# Antibody mutations against a DUF357 domain-containing protein

The target was a DUF357 domain-containing protein from a Candidatus Bathyarchaeota archaeon.

Target sequence: MKKCKDKAEAYIKKIESVFIKVKFKDSRKEVNEIFDYAKRYWLDAKYFFNEKDFASALACISYAEGILDALRLLNLIEFNWE

Starting Fv, numbered sequentially along each chain: VH: QVQLLESGAELARPGASVKLSCKASGYFLFLARMQWVRQRPGQGLEWIGAIRLRNGKTRYSQKFKGKATLTADTSSSTASMQLSSLASEDSAVYYCARAPAMMDYWGQGTSVTVSS VL: DIQMTQSPSSLSASLGGKVTITCKANQDISNVLAWYQHKPGKGPRLLIYYADFLQSGISSRFSGSGSGRDYSFSISNLEPEDAATYYCLQNKNQPETFGGGTKLEIK

Predicted starting complex, target first:
Amino acid sequence: MKKCKDKAEAYIKKIESVFIKVKFKDSRKEVNEIFDYAKRYWLDAKYFFNEKDFASALACISYAEGILDALRLLNLIEFNWE
Amino acid sequence: QVQLLESGAELARPGASVKLSCKASGYFLFLARMQWVRQRPGQGLEWIGAIRLRNGKTRYSQKFKGKATLTADTSSSTASMQLSSLASEDSAVYYCARAPAMMDYWGQGTSVTVSS
Amino acid sequence: DIQMTQSPSSLSASLGGKVTITCKANQDISNVLAWYQHKPGKGPRLLIYYADFLQSGISSRFSGSGSGRDYSFSISNLEPEDAATYYCLQNKNQPETFGGGTKLEIK
Repeated sequence: MKKCKDKAEAYIKKIESVFIKVKFKDSRKEVNEIFDYAKRYWLDAKYFFNEKDFASALACISYAEGILDALRLLNLIEFNWE
Repeated sequence: QVQLLESGAELARPGASVKLSCKASGYFLFLARMQWVRQRPGQGLEWIGAIRLRNGKTRYSQKFKGKATLTADTSSSTASMQLSSLASEDSAVYYCARAPAMMDYWGQGTSVTVSS
Repeated sequence: DIQMTQSPSSLSASLGGKVTITCKANQDISNVLAWYQHKPGKGPRLLIYYADFLQSGISSRFSGSGSGRDYSFSISNLEPEDAATYYCLQNKNQPETFGGGTKLEIK
């Protein structure tokens, strides 16, 4: 429980920095829409975190990370994990 | 592409119940919630409640506890709202909307008219 | 419950102009605020979320700003289809709550 909370909180902060630093390598509408889903899941992670549902918070933020990392690995967006 | 299709207009007598449905098509979103909002004539939008589509967990505005009951059927991607003990004040347009975070996809609205 | 005070309640503006609508929460909502456009006979349309994130597919003529308890929404270069009622929504805490709405008329 405490580990889920701490991990969710840390990952939420990590993902927020991506939204500031990201550079789009592809201008297609679909790329922007998929990136927008990552923002949505980041927001829902914060929602579940505020509800003290830390398992759902961690699940949502991990999903957002997966979306962002897939886009990065396909060279559709650019950022560095920090 | 996400599309939400709401059931048709309802005419009901005071004291009756109605069940409104909202069927989602297109992308299925992880941990998605279906939310319900109403607008009474000449009034603004009011949040009713939300249901998690995967496990049926619900949240309600206090105003609608005992009035609205939310259910979901994941096999058909359909969420439903039952309104009970209808009164004239329940005449409104009822919208379903999908999250994950924001209500970004909305149904067209279902009109409910309660008249004697 | 978080209460949202939206102003003005109605507004008239000319084509090509700019309008600004405000919402004030009775407590901090940490940018967890969205702006919606609503026309009769249609479902509301999401324009802005998280105070200033533009929804995909929405014109950059729409913008949002603010923080804490105080938020603003603007439409620039007004077009005839912008005639609608606009709502803010906080979804930081349940119950989620809408502002009272602003009816925009285009002259």

All structures and mutation effects here were inferred from computed predictions, not measured.

## Heavy-chain A101G and light-chain Q94Y

Heavy-chain A101 in CDR-H3 rested against target R40 and L43, while light-chain Q94 in CDR-L3 touched and hydrogen-bonded to target Y47. The predicted effect was positive, and this mutant became the baseline.

The G101 backbone formed a hydrogen bond to target D44, and Y94 kept both interactions with Y47. Losing the methyl group may have let the loop settle against the helix, although either mutation could have supplied the gain.

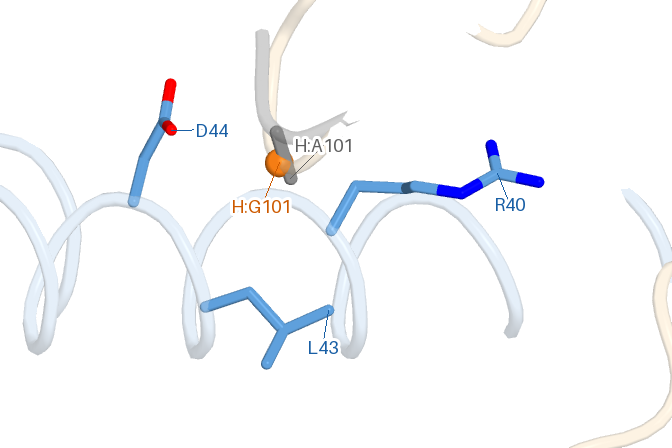
Heavy-chain A101G with target R40, L43 and D44, showing the old side chain in gray, the new in orange and the target in blue. The close-ups each come from a single predicted structure, whose polar contacts are dashed; the text goes by what most predictions agree on, which may be fewer bonds.

## Heavy-chain L31F and light-chain Y50R

Heavy-chain L31 in CDR-H1 touched target S56 and C60. Light-chain Y50 in CDR-L2 lay against target W42 and L43 and hydrogen-bonded to K46. The predicted effect was strongly negative, so the baseline stood.

F31 added target F48 and A59, but R50 lost W42 and the hydrogen bond and put a positive charge beside K46. That repulsion plausibly outweighed any extra packing.

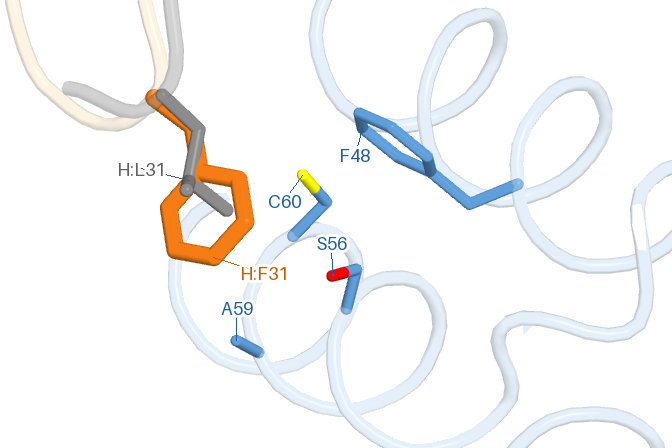
Heavy-chain L31F with target F48, S56, A59 and C60.

## Heavy-chain L29A and light-chain Y50H

Heavy-chain L29 in CDR-H1 only grazed target Y41, whereas light-chain Y50 engaged target W42, L43 and K46. The pair had a negative predicted effect and was dropped.

Both replacements kept their predecessors' contacts, so these offered little explanation. Nearby, heavy-chain L31 lost target S56 and light-chain Y49 lost target D36, perhaps reflecting a looser fit.

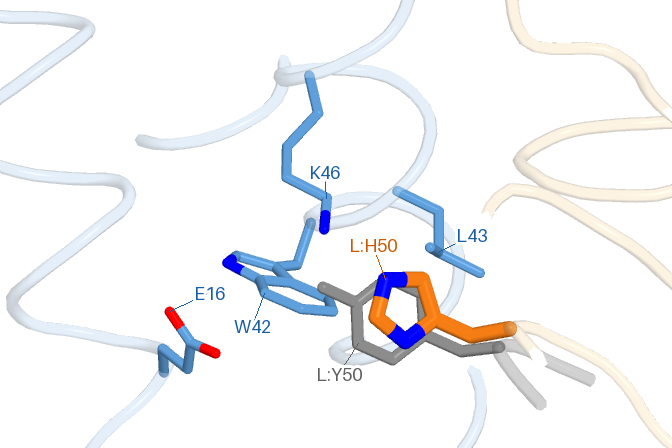
Light-chain Y50H with target E16, W42, L43 and K46.

## Heavy-chain G101Q and light-chain Y50Q

These mutations replaced the glycine whose backbone bonded to target D44 and the tyrosine beside target W42, L43 and K46. The predicted effect was negative, and neither was kept.

Q101 retained the backbone bond and added packing on L43 and D44, but Q50 held only L43. The missing aromatic ring, the added bulk in CDR-H3 or both could have been responsible.

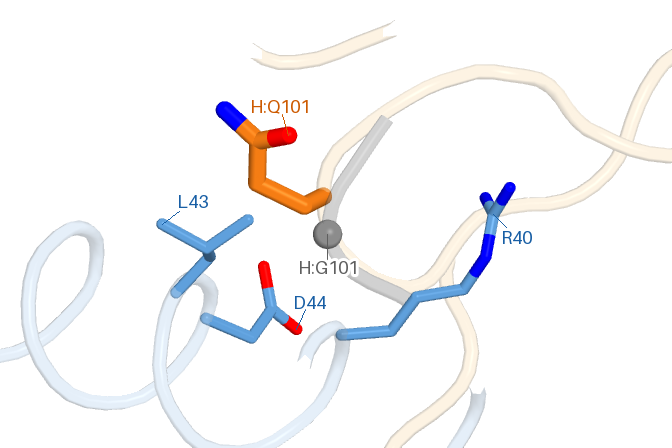
Heavy-chain G101Q with target R40, L43 and D44.

## Heavy-chain F30Y and R33K

In CDR-H1, F30 touched target Y41, A59 and Y63, with a backbone hydrogen bond to Y41. R33 formed a salt bridge with target D44 and leaned on Y47. The predicted effect came out negative, leaving the baseline unchanged.

Y30 kept only Y63, and K33 kept the salt bridge without Y47. The added hydroxyl may have fitted poorly, and lysine lacks the flat guanidinium group that helps arginine lie against rings.

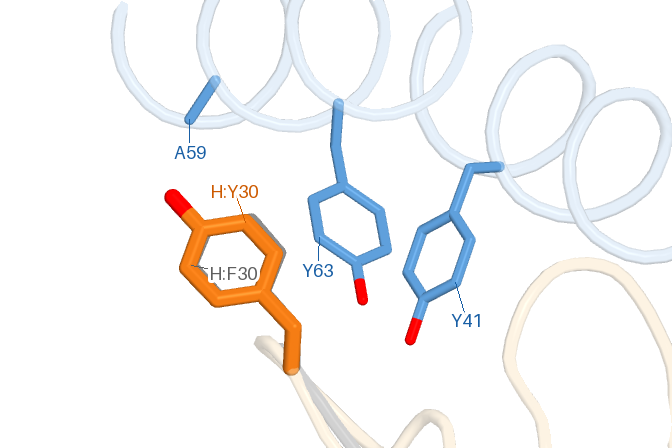
Heavy-chain F30Y with target Y41, A59 and Y63.

## Heavy-chain G101T and Y105F

G101 bonded to target D44 through its backbone, and Y105 in the same loop hydrogen-bonded to target E33. This mutant was set aside with a negative predicted effect.

T101 added hydrogen bonds to target R40 and D44 and touched L43. F105, lacking a hydroxyl, lost E33, while heavy-chain R98 and M102 lost target Y37 and R40, respectively. The new bonds apparently did not make up for this.

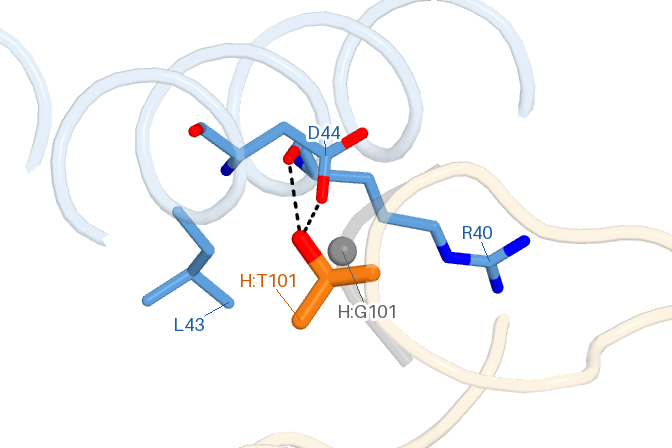
Heavy-chain G101T with target R40, L43 and D44.

## Heavy-chain G101Q and light-chain Y50M

The glycine at target D44 again became glutamine, while the tyrosine at target W42, L43 and K46 became methionine. The predicted effect was severely negative, and the baseline stayed.

The complex could not be modelled with confidence, so no contacts could be read. Only position 50 differed from the earlier G101Q mutant, suggesting that methionine suited it even less than glutamine in this background.

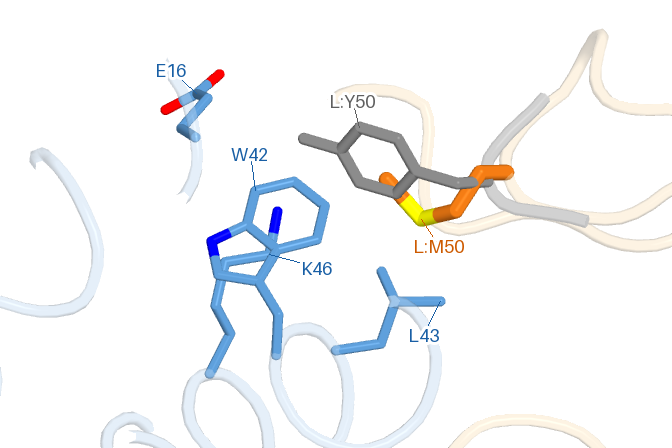
Light-chain Y50M with target E16, W42, L43 and K46.

## Heavy-chain P100F and light-chain F53W

Heavy-chain P100 in CDR-H3 sat against target Y37 and Y41, and light-chain F53 in CDR-L2 touched target K39. Their replacement had a positive predicted effect and set a new baseline.

F100 kept both tyrosines and added packing and a backbone hydrogen bond to target R40. W53 spread across target F19, K39 and W42. Both larger rings plausibly covered more nonpolar surface, even though heavy-chain F28 lost its target contacts. Their contributions were not separated.

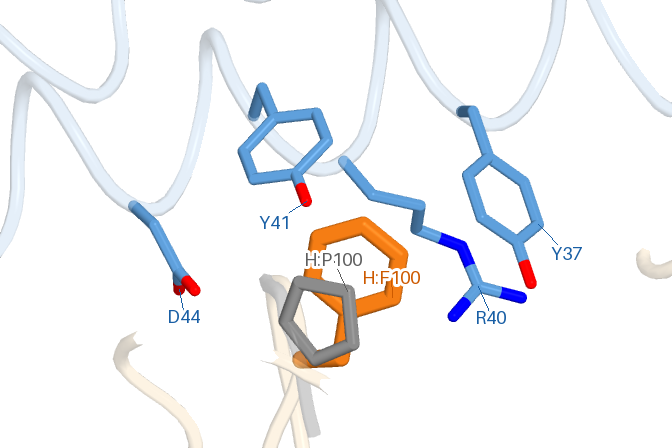
Heavy-chain P100F with target Y37, R40, Y41 and D44.

## Light-chain Y49G and S56L

Framework residue Y49 lay against target R40 and L43, while S56 in CDR-L2 brushed target E33 and D36. The predicted effect was neutral, and the baseline was retained.

G49 made no lasting contact, but L56 packed against target N32, E33 and D36, and light-chain W53 picked up L43. These gains may have offset the lost ring.

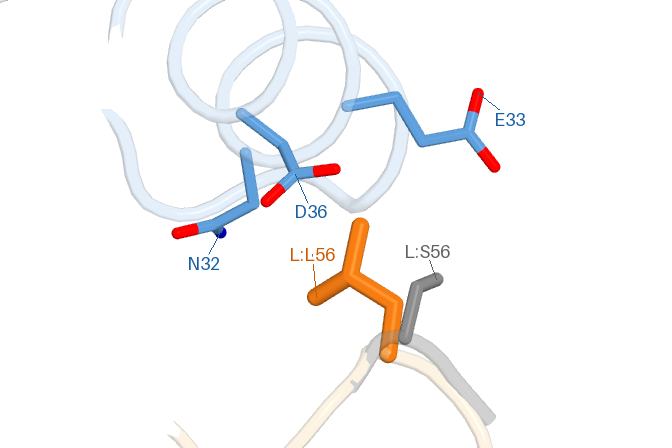
Light-chain S56L with target N32, E33 and D36.

## Heavy-chain F28I and G101I

F28 in CDR-H1 no longer held a stable target contact, and G101 still bonded to target D44. A large negative predicted effect ruled this mutant out.

I28 stayed off the target. I101 touched target R40, L43, D44 and Y47 but lost the backbone bond. Its branched side chain probably held the loop away from D44, although I28 could have mattered indirectly.

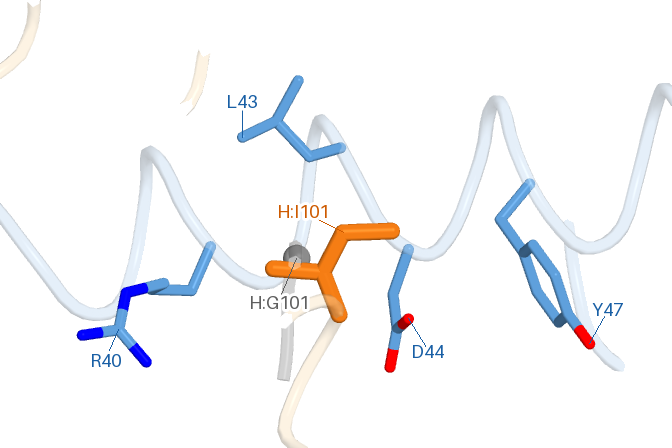
Heavy-chain G101I with target R40, L43, D44 and Y47.

## Heavy-chain R52A and M102V

R52 in CDR-H2 touched target F48 and formed a salt bridge with D53, while M102 in CDR-H3 rested on target R40. The predicted effect was negligible, and the mutations were not adopted.

A52 lost both interactions and V102 only skimmed R40, suggesting that these contacts contributed little. Exposed salt bridges often do, because water competes for both charges.

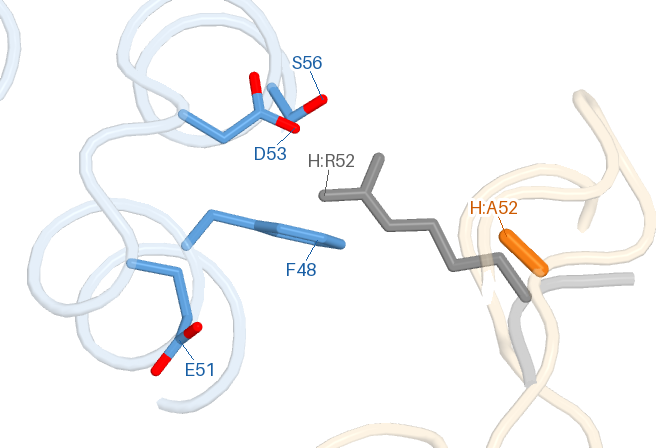
Heavy-chain R52A with target F48, E51, D53 and S56.

## Heavy-chain L29N and R59Q

L29 lightly touched target Y37 and Y41, and R59 in CDR-H2 formed a salt bridge with target E51. With a neutral predicted effect, the baseline held.

N29 settled against Y41, and Q59 hydrogen-bonded to target Y47 and E51. Uncharged hydrogen bonds seemed able to stand in for the salt bridge.

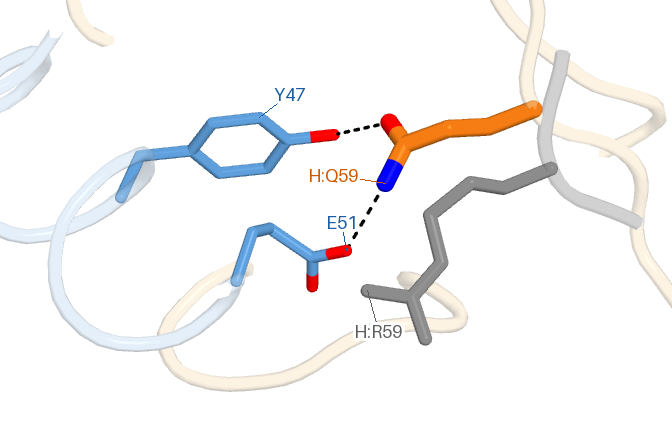
Heavy-chain R59Q with target Y47 and E51.

## Heavy-chain L31F and M102V

In this baseline, L31 touched target F48 and C60, and M102 touched target R40. The predicted effect was positive, and both mutations were carried forward.

F31 reached across target F48, S56, A59, C60 and Y63, while V102 kept only a faint contact with R40. A ring filling this largely nonpolar patch was the likelier cause, since M102V had appeared in a neutral mutant, though neither was tested alone. This also pointed toward light-chain Y50R as the problem in the earlier L31F pairing.

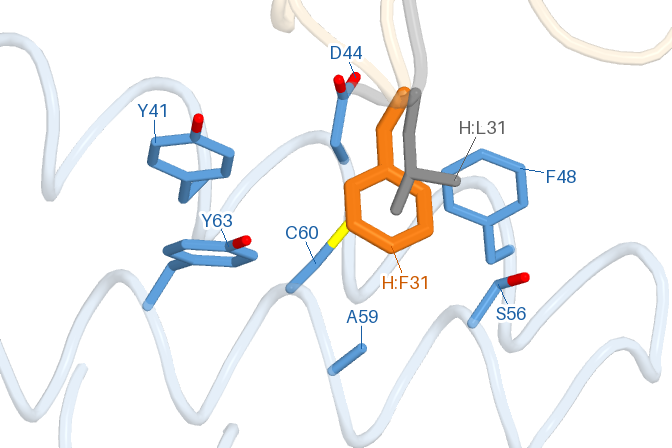
Heavy-chain L31F with target Y41, D44, F48, S56, A59, C60 and Y63.

## Heavy-chain L29P and light-chain N93K

Heavy-chain L29 now rested on target Y37, while light-chain N93 in CDR-L3 had no persistent contact. The predicted effect was essentially nil, so neither mutation was kept.

P29 merely brushed target Y41, and K93 stayed clear. Heavy-chain Y27 took over Y37 and hydrogen-bonded to Y41, which may have compensated.

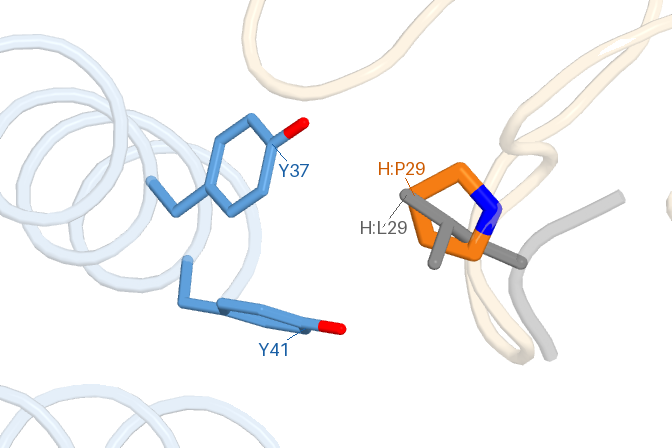
Heavy-chain L29P with target Y37 and Y41.

## Heavy-chain F31L and D104E

F31 covered the target patch between F48 and Y63, and D104 in CDR-H3 packed against target R40 and formed a salt bridge with it. Here the predicted effect was negative, and the baseline remained.

L31 held only F48, while E104 kept the salt bridge without the packing. The result fitted a preference for phenylalanine at position 31, but the longer acid may have shared the blame.

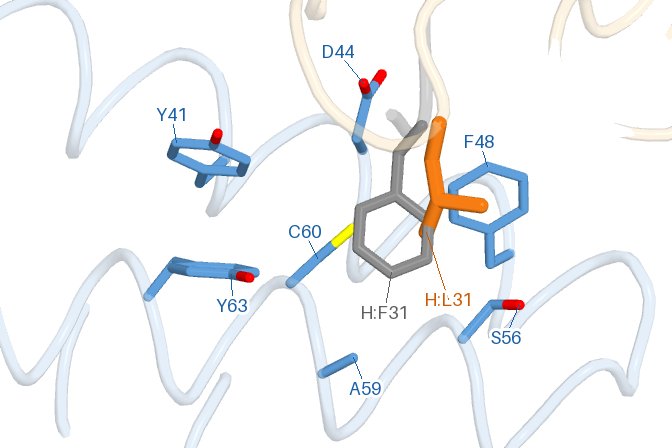
Heavy-chain F31L with target Y41, D44, F48, S56, A59, C60 and Y63.

## Heavy-chain G101H and light-chain W53Y

Heavy-chain G101 bonded to target D44, and light-chain W53 spanned target F19, K39 and W42. The mutant was discarded for its negative predicted effect.

H101 kept the backbone bond and touched target R40 and L43. Y53 reached only K39, as phenylalanine had, suggesting that a single ring was too small to span this site. Bulk at position 101 may also have hurt.

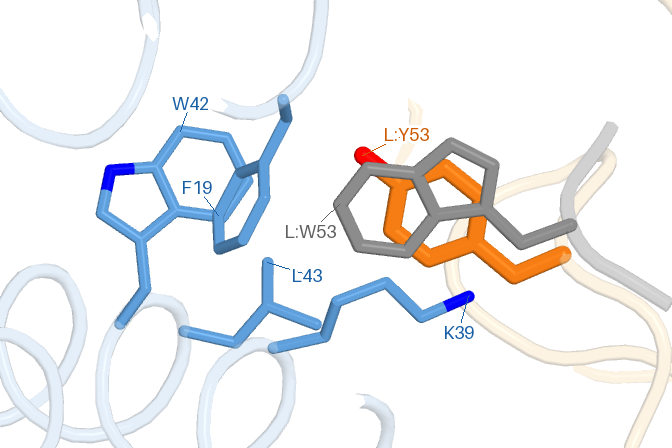
Light-chain W53Y with target F19, K39, W42 and L43.

## Heavy-chain R52T and light-chain V32H

Heavy-chain R52 by now only grazed target F48, D53 and S56, and light-chain V32 in CDR-L1 brushed target K46. The predicted effect was neutral, and the baseline was kept.

T52 packed against F48 and H32 hydrogen-bonded to K46. Elsewhere, heavy-chain K57 gained a salt bridge with target E51, while light-chain Y50 and K92 lost hydrogen bonds to target E16 and N50. Gains and losses apparently balanced.

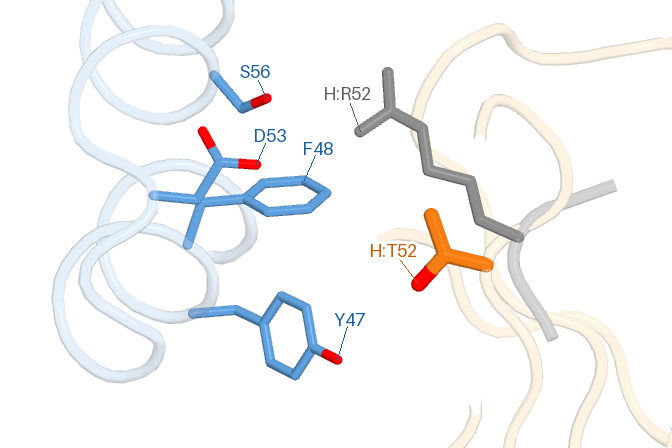
Heavy-chain R52T with target Y47, F48, D53 and S56.

## The final design and what the target wanted

The best design carried heavy-chain L31F, P100F, A101G and M102V with light-chain F53W and Q94Y. Its interface was confidently modelled, and its predicted advantage over the start was large.

Final sequence: VH: QVQLLESGAELARPGASVKLSCKASGYFLFFARMQWVRQRPGQGLEWIGAIRLRNGKTRYSQKFKGKATLTADTSSSTASMQLSSLASEDSAVYYCARAFGVMDYWGQGTSVTVSS VL: DIQMTQSPSSLSASLGGKVTITCKANQDISNVLAWYQHKPGKGPRLLIYYADWLQSGISSRFSGSGSGRDYSFSISNLEPEDAATYYCLQNKNYPETFGGGTKLEIK

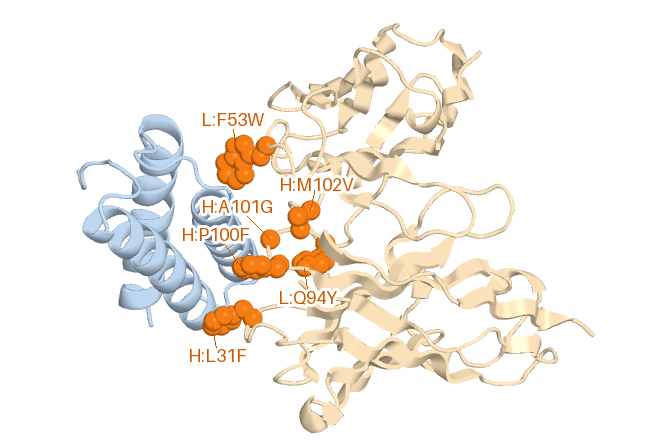
The final complex, with the target in pale blue, the binder in pale orange and side chains that differ from the start as orange spheres.

Bearing in mind that mutations always came in pairs, the predictions favored aromatic side chains along the target's helices. Heavy-chain F31 covered target F48, S56, A59, C60 and Y63, and heavy-chain F100 covered Y37, R40 and Y41. Light-chain Y50 and W53 together covered target F19, K39, W42 and L43, while light-chain Y94 met Y47.

At the center, the predictions favored glycine at heavy-chain 101, with its backbone bonded to target D44. Every mutant with a larger residue there fared worse, even with added contacts. They also favored keeping heavy-chain R33 against target D44 and Y47, and heavy-chain D104 against target R40. Heavy-chain positions 29, 52, 59 and 102 looked more tolerant.

The changes to avoid, on these predictions, were bulk at heavy-chain 101, smaller side chains at heavy-chain 31 or light-chain 53, and the tested replacements for light-chain Y50, especially methionine or a positively charged arginine beside target K46.